Researcher: The target is a DUF6916 domain-containing protein from Mesorhizobium.

Target sequence: MASVSDFEQGQTFTIEVGGKQIPLELSAVKPIAASPRLGGGFSLLFRGPRDIALPQATYLFTGTGGTHEIFIVPVAADATGRLYEAVFN

Starting minibinder: MKFELDKPVEVKNLEEAKKILEENKEELKEIIKEGMVVYLDRPEEDEIKSFIFGVVDEGDEVVIYNPYLSEEEIEKEGVLYIRVARANNQ

Modeller: All structures and changes in binding here are predictions, not measurements.

Researcher: The first design is Asp6Ser + Ser50His + Arg83Val + Asn88Tyr. Binder Asp6 and Arg83 hydrogen-bond to target Gln56, binder Ser50 pairs backbones with target Val75, and binder Asn88 bonds to target Arg37, Phe71, Val87 and Asn89. What is expected relative to the start?

Modeller: Binding is predicted to be impaired, so the start remains the running best. No reliable bound arrangement emerges. Lost hydrogen bonds may explain it, but no single mutation can be blamed.

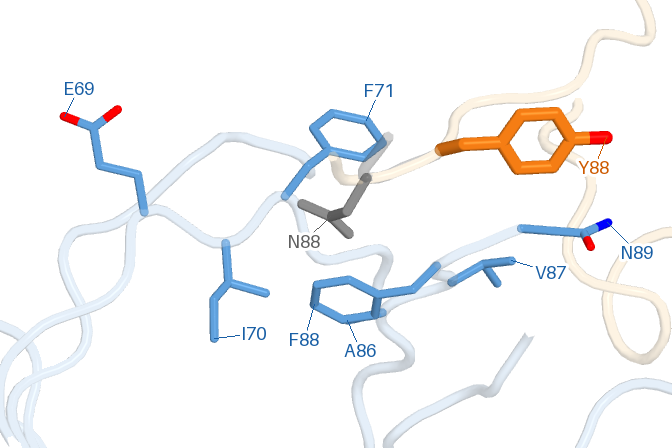
Asn88Tyr near target Phe71, Val87 and Asn89, with the old side chain gray, the new one orange and target residues blue. Throughout, dashed lines are the polar contacts of just the one model drawn; the text goes by what most predictions agree on, which may be fewer bonds.

Researcher: Does Arg83Glu alone, changing that strand's contact with target Gln56, outperform the running best?

Modeller: No, it is predicted to underperform and is dropped. Its placement is uncertain, but glutamate is shorter, oppositely charged and unable to donate hydrogen bonds as arginine does, any of which could matter.

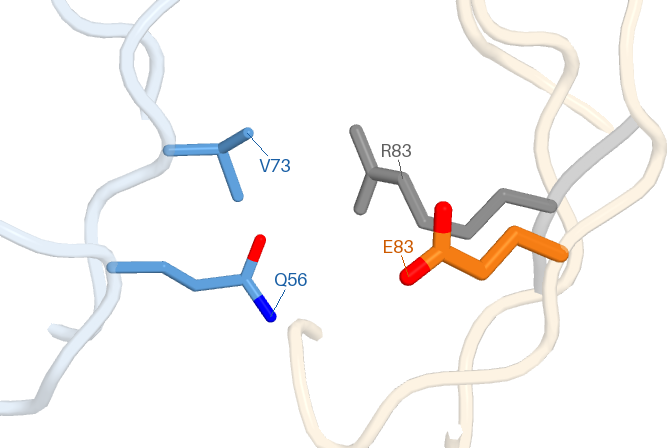
Arg83Glu beside target Gln56 and Val73.

Researcher: In Glu34Lys + Lys49Tyr + Asp57Leu + Gln90Asn, the original helix glutamate has no stable contact, the lysine grazes target Val75, the aspartate target Ala34, and the glutamine target Met1, Ala2 and Arg37. My colleague expects poorer binding. Do you?

Modeller: No, predicted binding is comparable, and the start stays. The binder shifts, and its Asn90 hydrogen-bonds to target Ala2, Arg37 and Glu69, while its Tyr49 only brushes target Ala77. Binder Pro67 leaves target Lys30, so gains and losses may cancel.

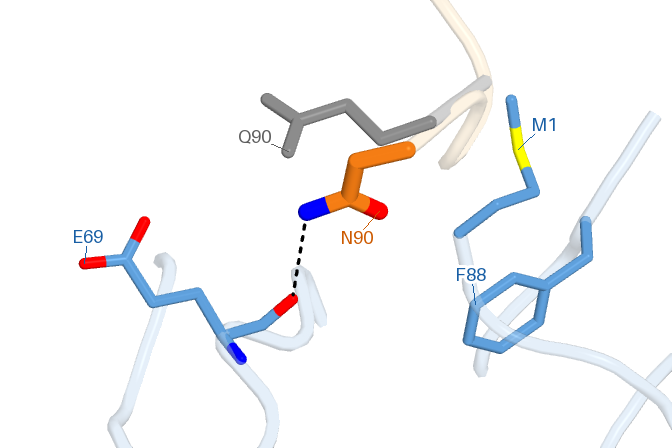
Gln90Asn with target Met1, Glu69 and Phe88.

Researcher: What is expected of Tyr39Ile? This strand tyrosine rests against target Val73 and hydrogen-bonds to target Glu85.

Modeller: Modelled binding is impaired, so tyrosine stays. The new contacts are unresolved. Isoleucine lacks the hydroxyl, and its branching near the backbone may fit poorly here.

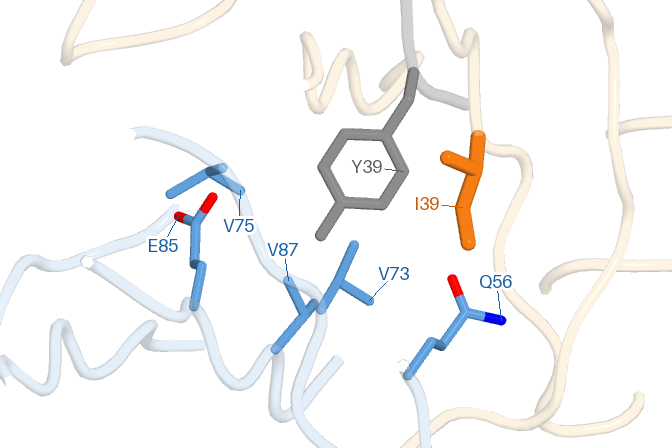
Tyr39Ile with target Val73, Glu85 and Val87.

Researcher: Ser50Met + Tyr68Trp + Asn88Tyr + Gln90Leu revisits three positions and adds binder Tyr68, a loop residue lying against target Lys30, Leu45 and Glu85 and bonding to target Ser43. Does it beat the running best?

Modeller: No, it is predicted to bind less well and is set aside, with no dependable geometry. The larger rings might crowd sites suited to the original hydrogen-bonding side chains.

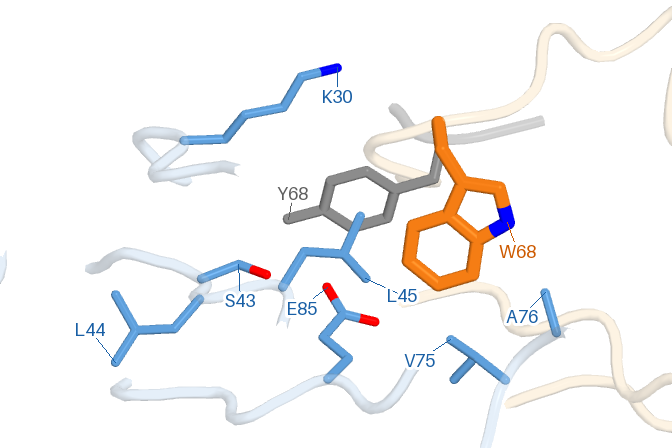
Tyr68Trp among target Lys30, Ser43, Leu45 and Glu85.

Researcher: Tyr39Ile + Glu47Arg + Ile48Arg also replaces a glutamate skimming target Arg50 and Ala77 and an isoleucine skimming target Pro74, Val75 and Ala76. Is binding poorer, as my colleague suspects?

Modeller: Yes, the prediction agrees, and the design is dropped. Its position is unclear. Positive charge near target Arg50 could hurt, but Tyr39Ile is already unfavorable alone.

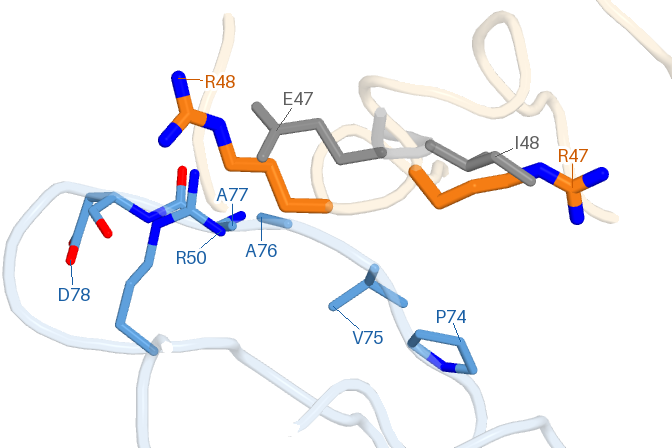
Glu47Arg + Ile48Arg laid onto the earlier pose, near target Arg50, Pro74 and Ala77.

Researcher: What about Tyr39Asp + Ile48Leu + Val56Trp + Ala87Leu? Binder Val56 lightly touches target Ala34, and binder Ala87 sits against target Val87.

Modeller: Expected binding is greatly impaired, so the start holds. No trustworthy complex emerges, though a short, charged aspartate would plausibly suit the hydrophobic target Val73 poorly.

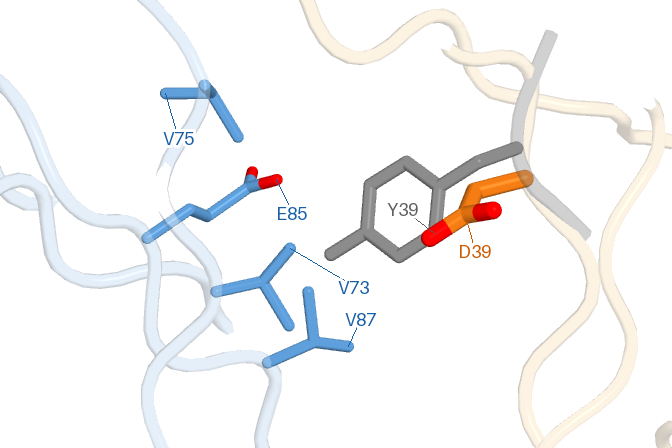
Tyr39Asp laid onto the earlier pose, near target Val73 and Glu85.

Researcher: Does Lys49Tyr alone, replacing the strand lysine that grazes target Val75, outperform the running best?

Modeller: Yes, it is predicted to, and becomes the running best. The ring lies against target Val75 and Ala76, probably covering this nonpolar strand surface better. The binder shifts, bringing its Asn66 and Tyr68 to target Val75 while its Pro67 leaves target Lys30. The accompanying mutations in the earlier design apparently mask this benefit.

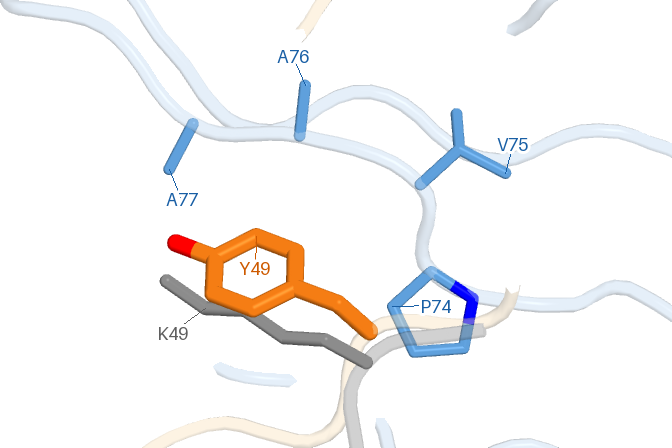
Lys49Tyr near target Val75 and Ala76, with the old binder laid onto the new pose.

Researcher: Gly54Gln adds a side chain at a strand position with no lasting target contact. My colleague thinks it weakens binding. Is that so?

Modeller: No, computed binding is stronger, and the mutation is kept. Glutamine hydrogen-bonds to target Glu85, apparently spanning a gap that glycine cannot.

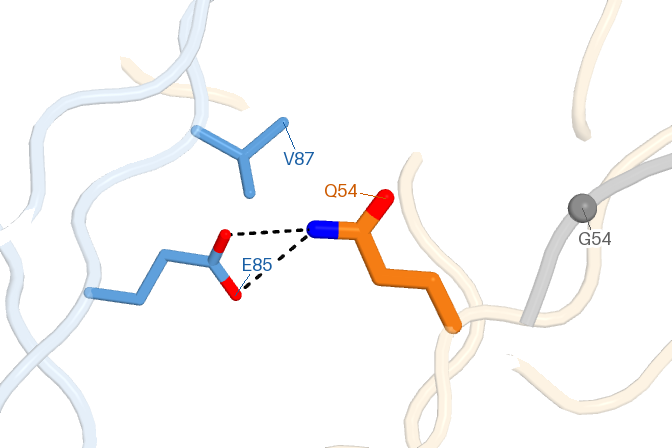
Gly54Gln near target Glu85 and Val87, with the old binder laid onto the new pose.

Researcher: What is expected of Tyr39Leu + Pro43Leu + Phe53Leu? The tyrosine now only rests on target Val73, and the other two make no stable contact.

Modeller: Predicted binding improves, and all three carry forward. Binder Leu39 still meets target Val73. Binder Ile52 gains target Val87, binder Gln54 gains target Ile32, and binder Asn66 bonds to target Glu85, though binder Asn88 loses backbone bonds. With the tyrosine's hydrogen bond already gone, leucine may suffice. Isoleucine's poorer result could reflect its shape or its earlier setting.

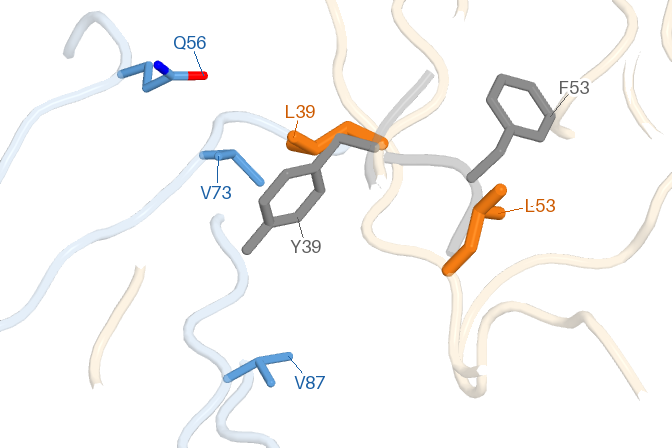
Tyr39Leu + Phe53Leu with target Gln56, Val73 and Val87.

Researcher: Phe3Leu + Pro8Leu + Asn13Asp + Leu80Lys changes residues that have no steady hold on the target. Does it outperform the running best?

Modeller: Yes, in the prediction, so it takes over. The new residues also stay off the interface. Elsewhere, binder Arg42 bonds to the backbone of target Val75, and binder Tyr49 reaches target Pro74 and Arg82, while some other contacts go. The effect seems indirect, and the contacts do not establish its cause.

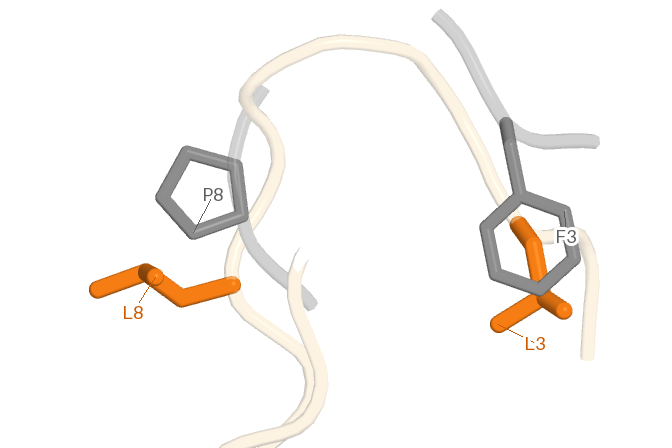
Phe3Leu + Pro8Leu, with no target residue close enough to draw.

Researcher: In Tyr65Met + Asn66Leu + Ala87Ser + Asn88Tyr, the old residues respectively bond to the backbone of target Ala33, graze target Glu85, lean on target Phe71 and bond to target Asn89. Is my colleague justified in expecting poorer binding?

Modeller: Yes, modelled binding is far poorer, and none is kept. The replacements make glancing contacts at most, and binder Asn89 loses backbone bonds to target Arg37 and Val87. Losing these polar anchors together probably contributes.

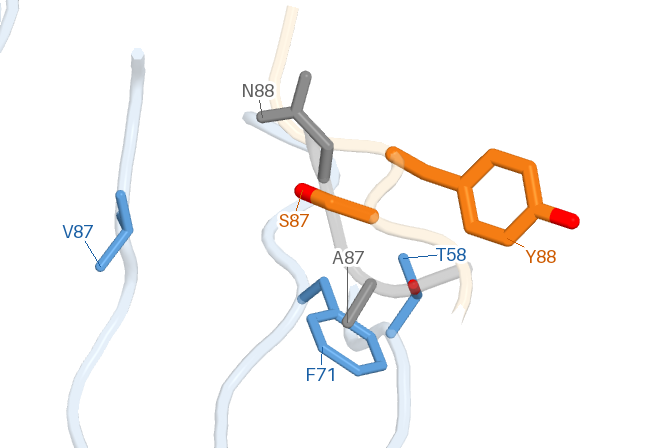
Asn88Tyr + Ala87Ser near target Thr58, Phe71 and Val87, with the old binder laid onto the new pose.

Researcher: How should Tyr49Trp compare with the running best? The tyrosine covers target Pro74 through Ala77 and hydrogen-bonds to target Arg82.

Modeller: Binding is expected to be impaired, so tyrosine stays. Tryptophan covers the same stretch but loses the bond to target Arg82, and contacts at the binder's tail rearrange. This suggests the hydroxyl adds something that ring size cannot replace.

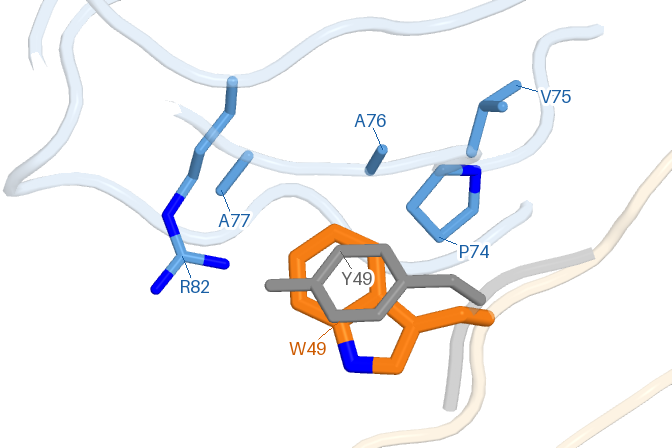
Tyr49Trp with target Pro74 through Ala77 and Arg82.

Researcher: Does Ile20Leu + Leu39Tyr + Gln54Arg + Pro67Ser do better than the running best? The helix isoleucine lacks stable target contacts, the leucine meets target Val73, the glutamine meets target Ile32, and the proline brushes target Lys30, Ser43 and Glu85.

Modeller: No, it is predicted to underperform greatly and is discarded. The tyrosine and arginine keep those partners, and the serine's backbone bonds to target Lys30. However, binder Ile52 leaves target Val73, and binder Tyr65 and Tyr68 lose bonds to the target backbone. Removing proline may loosen that loop, though nothing isolates it.

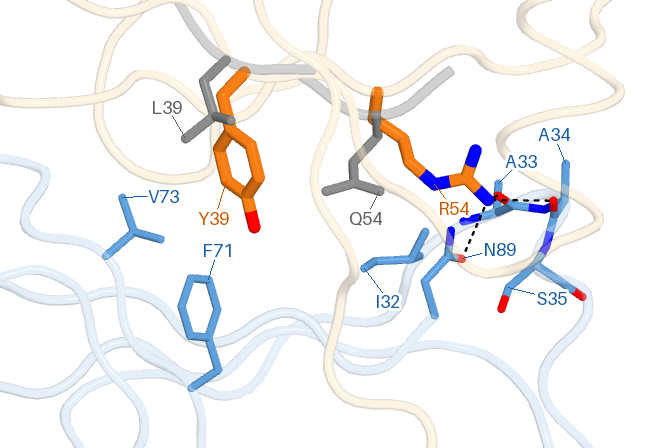
Gln54Arg + Leu39Tyr with target Ile32, Ala33 and Val73.

Researcher: Val37Thr + Tyr49Asp + Asn89Ile replaces a valine now without steady contact, the tyrosine over target Pro74 through Ala77, and a tail asparagine. That asparagine nestles against target Ile70, Phe71 and Phe88 and bonds to target Arg37 and the backbone of target Phe71 and Val87. My colleague expects weaker binding. Your opinion?

Modeller: Yes, predicted binding is far weaker, and the running best stands. The binder cannot be placed reliably. Aspartate lacks the ring and isoleucine lacks the amide, so two anchors may fail together.

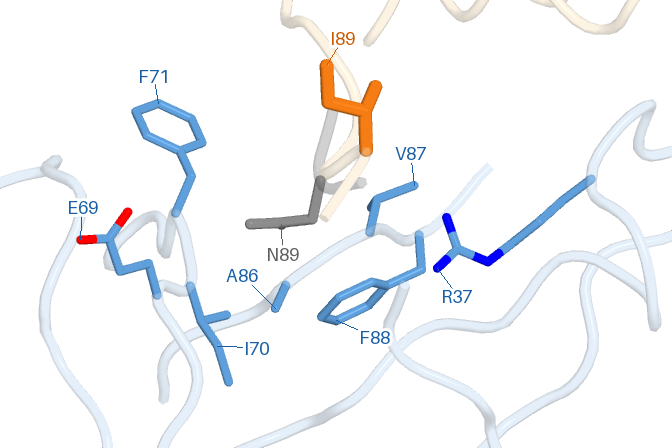
Asn89Ile among target Arg37, Phe71, Val87 and Phe88.

Researcher: What is expected of Arg83Leu + Asn88Gln + Asn89Leu? The arginine bonds to target Gln56, the first asparagine to target Asn89, and the second holds the site just described.

Modeller: Computed binding is greatly impaired, and the design is dropped. All three positions lose steady contact. The binder shifts and its Gln90 reaches target Phe71 and Val87, but its Tyr65 and Tyr68 lose bonds to the target backbone. Leucine side chains cannot hydrogen-bond, which likely contributes.

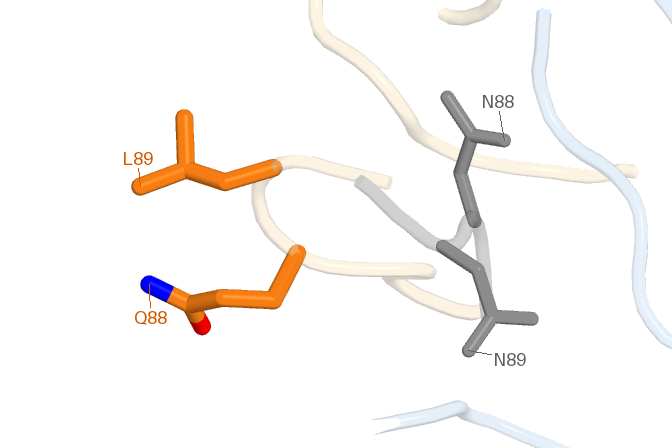
Asn89Leu + Asn88Gln, with the old binder laid onto the new pose and no target residue close enough to draw.

Researcher: Which design is best overall?

Modeller: The one carrying Phe3Leu + Pro8Leu + Asn13Asp + Tyr39Leu + Pro43Leu + Lys49Tyr + Phe53Leu + Gly54Gln + Leu80Lys. It is predicted to bind far better than the start, with a confidently modelled interface.

Its sequence: MKLELDKLVEVKDLEEAKKILEENKEELKEIIKEGMVVLLDRLEEDEIYSFILQVVDEGDEVVIYNPYLSEEEIEKEGVKYIRVARANNQ

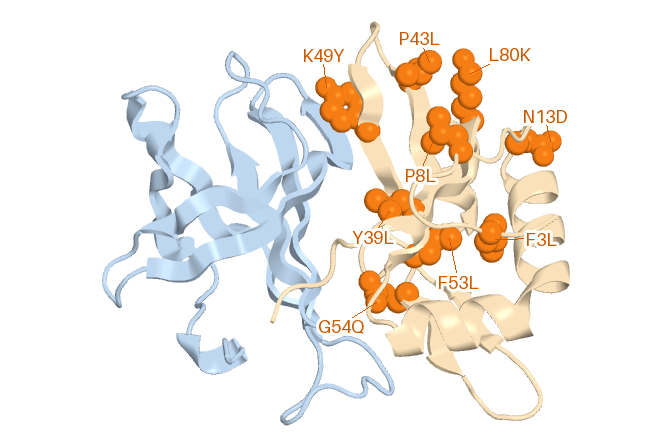
The whole final complex, with the target pale blue, the binder pale orange and side chains that differ from the start as orange spheres.

Researcher: What does this target want from a binder?

Modeller: The predictions most directly favor three binder residues: Tyr49, with a ring over target Pro74 through Ala77 and a hydroxyl for target Arg82; Gln54, which first reaches target Glu85 and later target Ile32; and Arg83, bonding to target Gln56.

With less isolated evidence, they favor hydrophobic binder Leu39 and Ile52 against target Val73, and binder Tyr65 and Tyr68 bonding to target Ala33 and Ser43. At the tail, they favor small amides, binder Asn88 and Asn89, bonding to the target backbone at Phe71, Val87 and Asn89. Binder Glu45 and Glu47 add salt bridges to target Arg50 and Arg82.

In the binder, they disfavor isoleucine at 39, tryptophan at 49 and glutamate at 83, along with combinations that put aspartate at 39 or 49 or swap the tail asparagines for aromatic or aliphatic side chains.